The starting design was a nanobody of 114 residues, modelled against a NIPSNAP family protein from Paraburkholderia.

Target sequence: MIYELRQYTPNPEKESIMRERFLKTLPLFEKHGLTLVFATNPVEDPRQLWYVLSFESEPARVAAWAAFLADPEWLEIKKQSEVGGPVLQEIKKSILAGDSAVAEALAASK

Starting nanobody: QVQLQESGGGLVQAGGSLRLSCAASGSTSDIEYMGWYRQAPGKQREFVAISVDGATAYAGSVKGRFTISRDNAKNTVYLQMNSLEPEDTAVYYCNVFANYRDYWGQGTQVTVSA

Predicted structure:
Amino acid sequence: MIYELRQYTPNPEKESIMRERFLKTLPLFEKHGLTLVFATNPVEDPRQLWYVLSFESEPARVAAWAAFLADPEWLEIKKQSEVGGPVLQEIKKSILAGDSAVAEALAASK
Amino acid sequence: QVQLQESGGGLVQAGGSLRLSCAASGSTSDIEYMGWYRQAPGKQREFVAISVDGATAYAGSVKGRFTISRDNAKNTVYLQMNSLEPEDTAVYYCNVFANYRDYWGQGTQVTVSA
Repeated sequence: MIYELRQYTPNPEKESIMRERFLKTLPLFEKHGLTLVFATNPVEDPRQLWYVLSFESEPARVAAWAAFLADPEWLEIKKQSEVGGPVLQEIKKSILAGDSAVAEALAASK
Repeated sequence: QVQLQESGGGLVQAGGSLRLSCAASGSTSDIEYMGWYRQAPGKQREFVAISVDGATAYAGSVKGRFTISRDNAKNTVYLQMNSLEPEDTAVYYCNVFANYRDYWGQGTQVTVSA
């Protein structure tokens, strides 16, 4: 199990468009195996969108992304959202190991 | 800014092969993915192939006949098109997602004669 943390910073005045687009993409994430674990806003900068996806493996992760990015429904959603220009100013992503001593310790404590 | 230059299109007989190239220049240090789309006359632009961190995906109509590959040292993506059919006739567009936005090439014409 691996995780991908994504941290989106929208362009000025694109915050609502970013969130509306994200909501429209959730069914497509599910369709292509991008499993949403949670999504939130940082308290100190609520314009940002942070979310975590889970995948069974790295090959599954890159295959899921390729399939999602190829989806005509996504392509249309992205095209419409960007009529007034790019929505995002910055994307940070981190690939995280899901198997850790912490996870084993938490399981053992039950 | 990223500039995209497609090449390799042309006229070919059915059953033939072509190889498209798309070279990205400019601010290319942050390329996330590269791909190919096409638009036939009177139709909407449709997905052909994409490369994401070594993974690939293809439209069903081209799977097994087309191969996408990427040369990271040259920031160039290729589309090898084998067993071409008249239905593959279209303008082919390179797409690159970099610097948090999409870039599109000007397109290259592929014409497959019966």

Residues are numbered sequentially along each chain, not by an antibody scheme. All the structures and effects described here were predicted by computation and assessed at the binding interface, not measured.

The nanobody lay across a helical surface and a neighboring strand. Its CDR2 and framework covered the target's helical residues Val62, Ala66, Leu69, Ala70 and Leu75, while Phe97 and Tyr100 of CDR3 reached the strand at Gln89 to Ile91. Binder residues Glu32, Asp53 and Asp102 formed salt bridges with the target's Lys93, Arg61 and Lys78, respectively. This design served as the current lead until a variant surpassed it.

The first variant combined Ala55Leu in CDR2 with Arg101Asn in CDR3 and was predicted to bind worse. Ala55 had rested against the target's Val62, and Arg101 had grazed its Pro86. The variant could not be placed reliably, so crowding by the larger leucine was only one possible explanation.

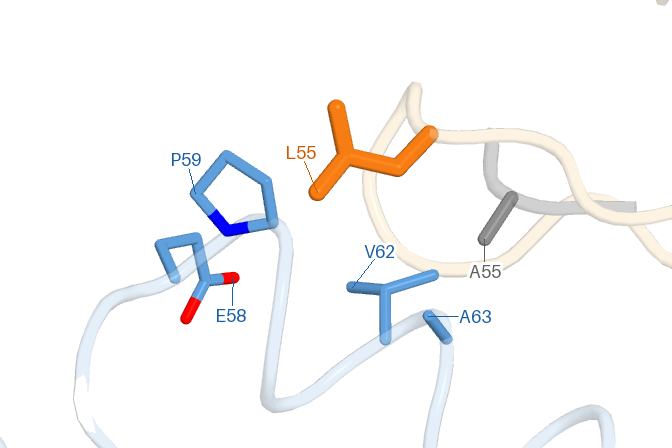
Ala55Leu near target Glu58, Val62 and Ala63, with the old side chain gray, the new one orange and target residues blue. In every panel, a dashed line is a polar contact in that particular model; the text counts only contacts that most of the models share.

With Tyr100Met and Asp102Ser, both in CDR3, predicted affinity fell. The tyrosine had covered the target's Gln89, Glu90 and Ile91, and the aspartate had paired with its Lys78. No dependable binding mode emerged, and losing either the ring or the charge might have been responsible.

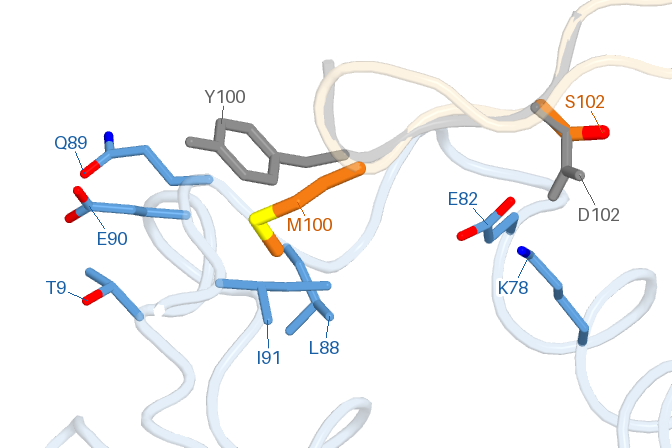
Tyr100Met and Asp102Ser overlaid on the earlier pose, near target Lys78, Glu82 and Gln89 to Ile91.

Ile50Phe, in CDR2, was disfavored by the calculation. Isoleucine had fitted against the target's Ala66 and Leu69. Phenylalanine is also hydrophobic, but its position was uncertain, and a broad, rigid ring may not have suited the space against this helix.

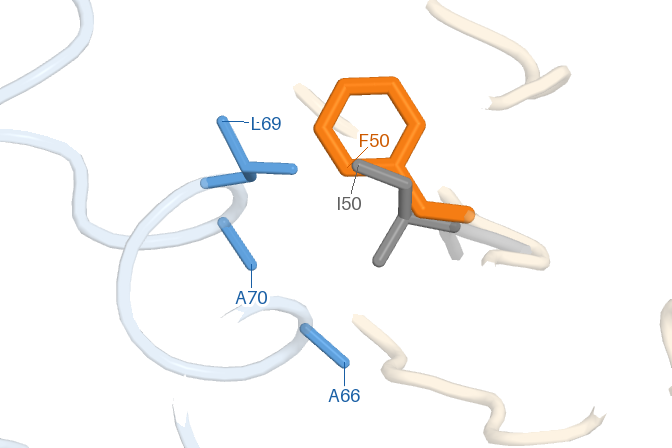
Ile50Phe beside target Ala66, Leu69 and Ala70.

The variant carrying Glu32Trp in CDR1 and Tyr100Asn in CDR3 was predicted to bind far more tightly. Position 32 gave up its salt bridge to the target's Lys93 and instead laid an indole ring against Trp65 and Leu69. Burying nonpolar surface can be worth more than an exposed ion pair, which competes with water. Asn100 lost contact with the target's Gln89 but kept Glu90 and Ile91, forming a hydrogen bond to the Ile91 backbone. Elsewhere, binder Tyr33 lost its hydrogen bond to target Lys78, and binder Ile50 its contact with target Ala66. Both substitutions went into the current lead.

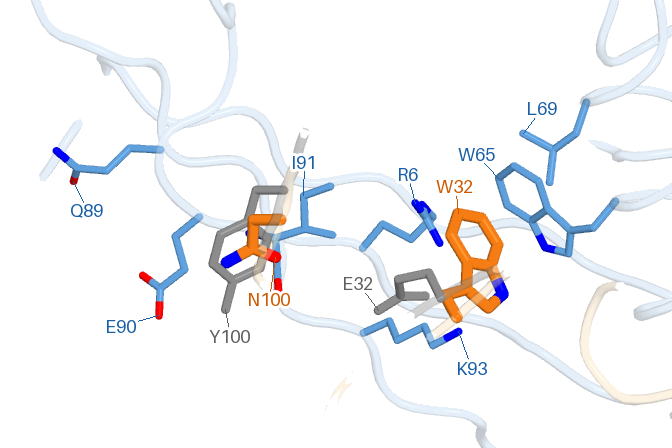
Glu32Trp and Tyr100Asn with target Trp65, Leu69, Gln89 to Ile91 and Lys93.

Next, Asn100Tyr restored the original residue, and predicted affinity rose. The backbone hydrogen bond disappeared, but the ring again spanned the target's Gln89, Glu90 and Ile91, suggesting that broad coverage of the strand mattered more. This variant became the current lead. Because it differed from the start only by Glu32Trp, it also showed that the tryptophan accounted for the earlier gain.

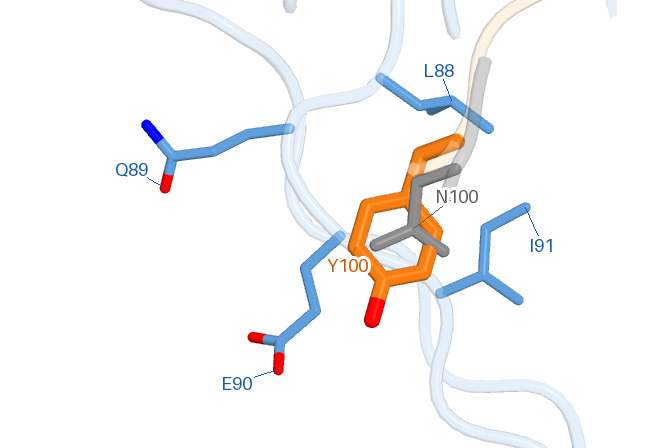
Asn100Tyr along target Leu88, Gln89, Glu90 and Ile91.

Ile50Gly with Thr56Val, both in CDR2, underperformed badly in silico. Ile50 had contacted the target's Leu69, whereas Thr56 had only brushed its Ala66. The complex was poorly defined. Glycine may have left a cavity and loosened the backbone, though the valine could have contributed too.

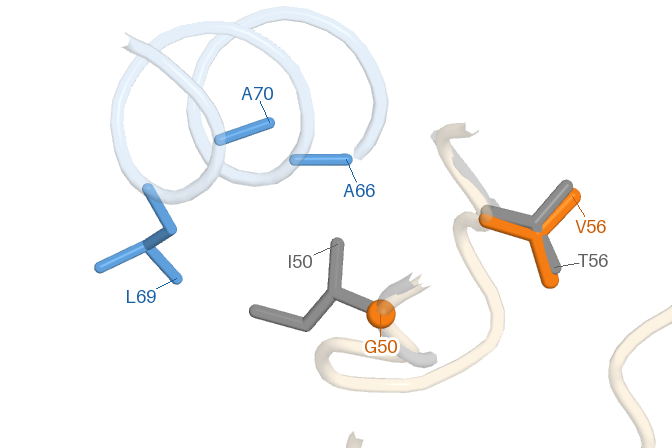
Ile50Gly and Thr56Val overlaid on the earlier pose, near target Ala66, Leu69 and Ala70.

The single substitution Arg101Tyr was predicted to bind much more weakly. In the current lead, arginine lay against Pro86 in a target loop, and tyrosine did the same. Although aromatic rings often pair well with proline, this one brought no benefit, and the contacts did not explain the loss.

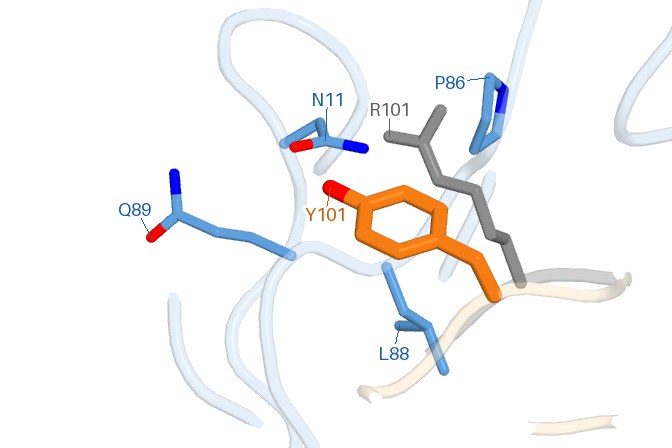
Arg101Tyr near target Asn11, Pro86, Leu88 and Gln89.

Val52Tyr, in CDR2, was predicted to bind worse. Valine had touched the target's Ala66 and Leu69; tyrosine added Val62, Trp65 and a hydrogen bond to Lys93. However, binder Trp32 shifted from the target's Trp65 and Leu69 to its Ile91 and Lys93, and binder Arg101 left target Pro86. The tyrosine seemed to compete with Trp32 for the same patch, a reminder to check a residue's neighbors when it gains contacts.

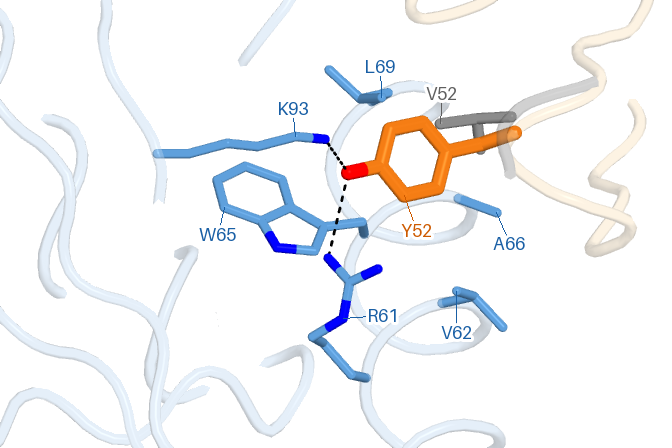
Val52Tyr among target Val62, Trp65, Ala66, Leu69 and Lys93.

Predicted affinity fell sharply with Tyr100Arg and Asp102Trp, and the calculation found no convincing arrangement of the two proteins. The pair removed both the ring on the target's strand and the acid that paired with its Lys78, so their separate costs remained unknown.

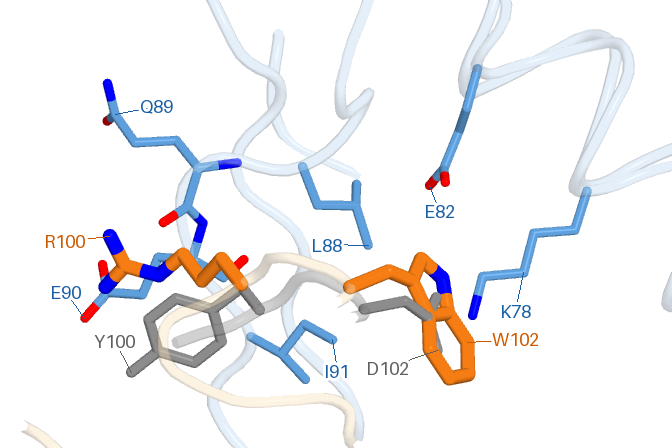
Tyr100Arg and Asp102Trp overlaid on the earlier pose, near target Lys78, Glu82 and Gln89 to Ile91.

Tyr33Gly in CDR1 together with Asp53Glu in CDR2 was strongly disfavored by the calculation. Tyr33 had leaned on the target's Leu69, while Asp53 had paired with Arg61 and touched Val62. The new contacts could not be read with confidence. Deleting a whole ring was chemically more drastic than lengthening an acid, making the glycine the likelier cause.

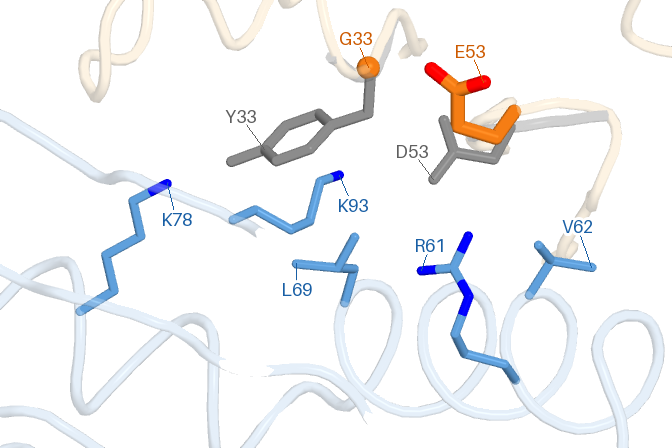
Tyr33Gly and Asp53Glu overlaid on the earlier pose, near target Arg61, Val62, Leu69 and Lys78.

A variant with Tyr33Phe and Arg101Trp was predicted to bind far worse, and its placement was unresolved. Phenylalanine retained the ring that had met the target's Leu69, lacking only the hydroxyl. Given the result for Arg101Tyr, suspicion fell more on the tryptophan, which replaced the arginine beside target Pro86, but neither change was isolated.

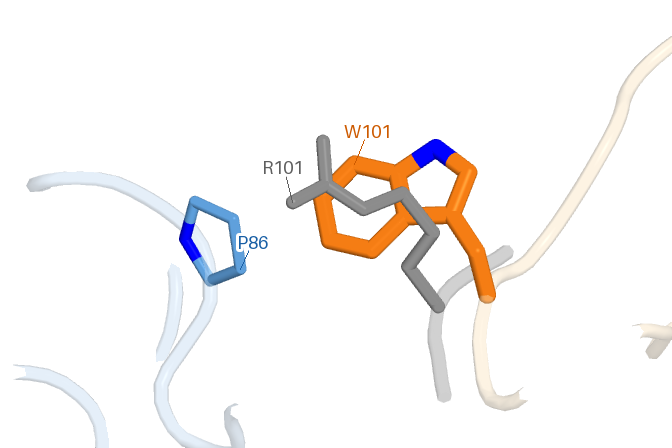
Arg101Trp beside target Pro86.

Trp32Asn plus Asp53Arg underperformed by a wide margin in silico. No trustworthy complex was obtained, but both changes had plausible costs. Asparagine removed the large nonpolar surface that had covered the target's Trp65 and Leu69, and arginine put a positive charge where an acid had faced the target's Arg61.

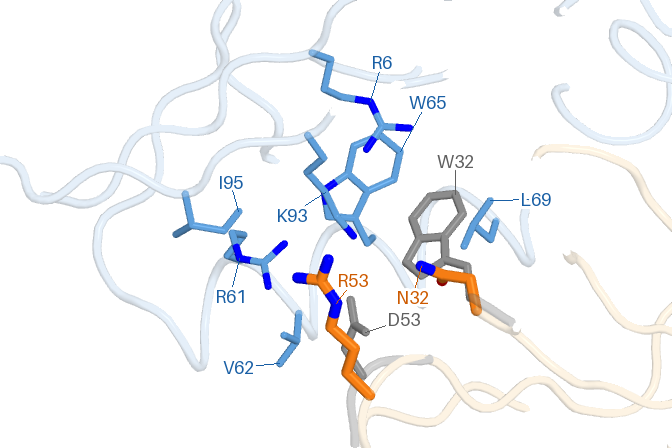
Trp32Asn and Asp53Arg overlaid on the earlier pose, near target Arg61, Trp65, Leu69 and Lys93.

The combination of Asp53Glu and Tyr100Phe was predicted to bind better. The longer acid kept the salt bridge to the target's Arg61 and the contact with Val62, and it added a salt bridge to Lys93, although it also approached the like-charged Glu58. Phe100 covered the same strand residues as tyrosine, suggesting that the hydroxyl was dispensable. The added bridge was a plausible source of the gain, but the two effects were not separated. Both substitutions were carried into the current lead, and the tolerance of Glu53 here further implicated Tyr33Gly in the earlier loss.

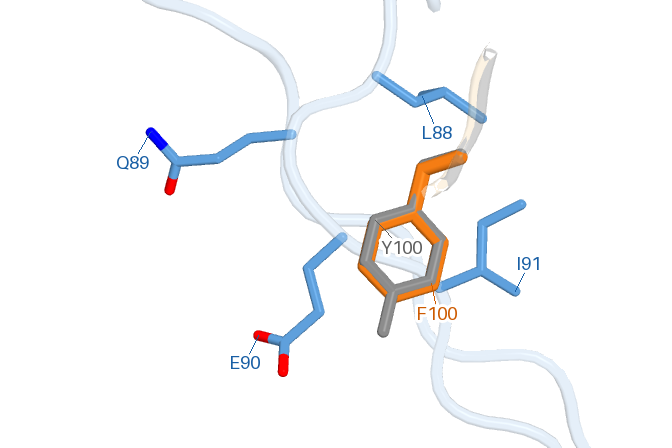
Tyr100Phe along target Leu88, Gln89, Glu90 and Ile91.

Thr56Ser with Asp102Phe was predicted to bind much more weakly, with no well-supported orientation on the target. Thr56 had made only glancing contact with the target's Ala66, so losing the salt bridge from Asp102 to target Lys78 seemed the greater cost. Removing the acid from near the target's Glu82 evidently did not compensate.

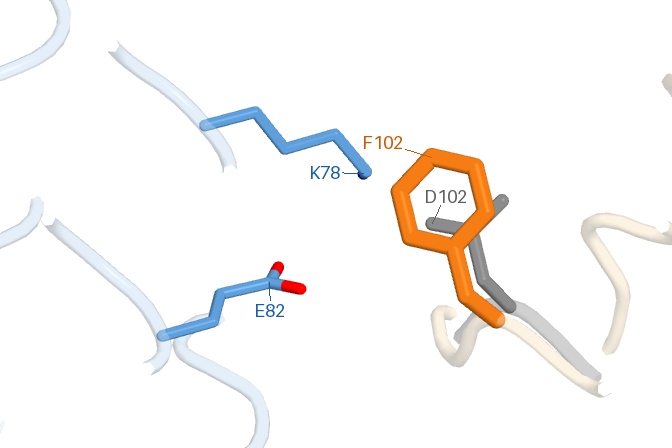
Asp102Phe overlaid on the earlier pose, near target Lys78 and Glu82.

For Glu53Ser and Phe100Leu, predicted affinity fell steeply, and the binding geometry was uncertain. Serine could not reproduce the salt bridges to the target's Arg61 and Lys93, while leucine offered no flat face to its strand. Either change could have undermined the interface.

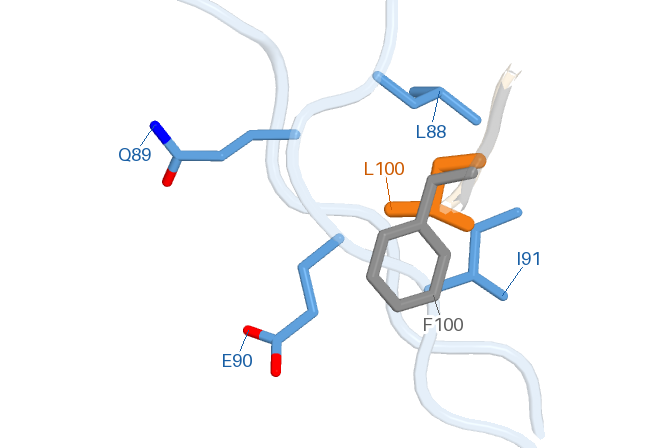
Phe100Leu overlaid on the earlier pose, along target Leu88 to Ile91.

The CDR3 pair Phe97Leu and Phe100His was disfavored by the calculation. Phe97 had pressed against the target's Ile91, whereas leucine merely skimmed Lys78. His100 behaved like the earlier asparagine, keeping target Glu90 and Ile91 and bonding to the Ile91 backbone while losing Gln89. Both changes reduced coverage of the strand, which probably outweighed the hydrogen bond.

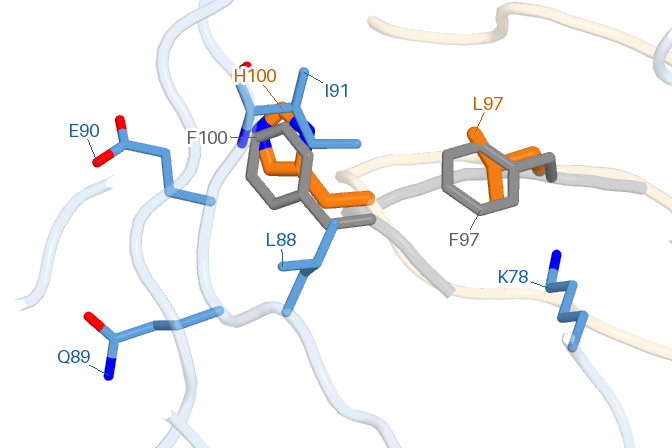
Phe97Leu and Phe100His near target Lys78 and Leu88 to Ile91.

Phe100Trp with Arg101Phe was predicted to bind far worse. Trp100 still spanned the target's Gln89 to Ile91, and Phe101 still met its Pro86, so the contacts offered no explanation. The result echoed the other aromatic replacements of Arg101, leaving the effect of Trp100 itself unclear.

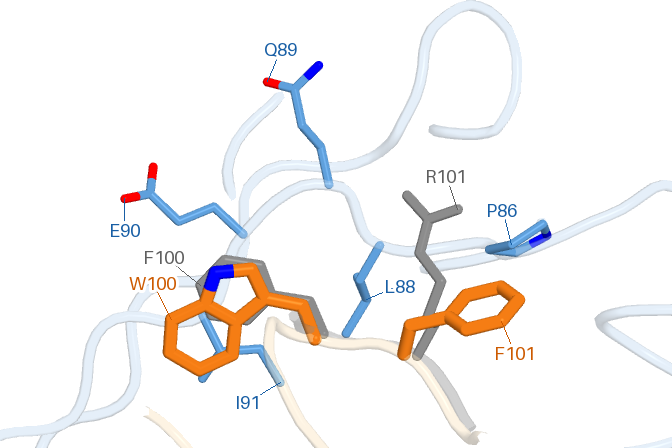
Phe100Trp and Arg101Phe with target Pro86 and Leu88 to Ile91.

The best design overall carried Glu32Trp, Asp53Glu and Tyr100Phe. It had a confidently modelled interface and was predicted to bind far more tightly than the start.

Final nanobody: QVQLQESGGGLVQAGGSLRLSCAASGSTSDIWYMGWYRQAPGKQREFVAISVEGATAYAGSVKGRFTISRDNAKNTVYLQMNSLEPEDTAVYYCNVFANFRDYWGQGTQVTVSA

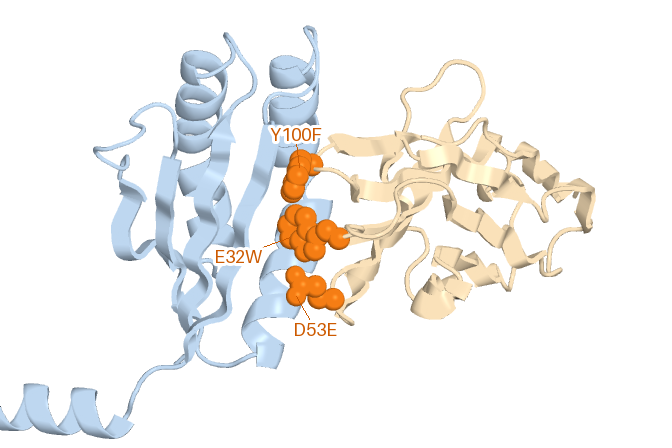
The final complex, with the target pale blue, the binder pale orange and the side chains that differ from the start as orange spheres.

On this target, the predictions favored a large aromatic residue at binder position 32, covering target Trp65 and Leu69; this was the clearest single gain. Around it, they favored keeping Tyr33 and the compact hydrophobic Ile50 and Val52 against the same helix. Binder Ala55, Ala57, Phe47 and Tyr37 completed the helical contacts, though none was tested alone. On the target's strand, the favored arrangement was Phe97 against Ile91 and phenylalanine or tyrosine at 100, spanning Gln89 to Ile91.

The preferred designs also kept acids facing the target's basic residues, with Glu53 reaching Arg61 and Lys93 and Asp102 meeting Lys78, and they retained Arg101 beside target Pro86. The calculations argued against aromatic rings at binder positions 50, 52 and 101, and against trading strand coverage for a backbone hydrogen bond. Glycine at 33 or 50 and loss of either acid were also disfavored, although that evidence came only from paired substitutions.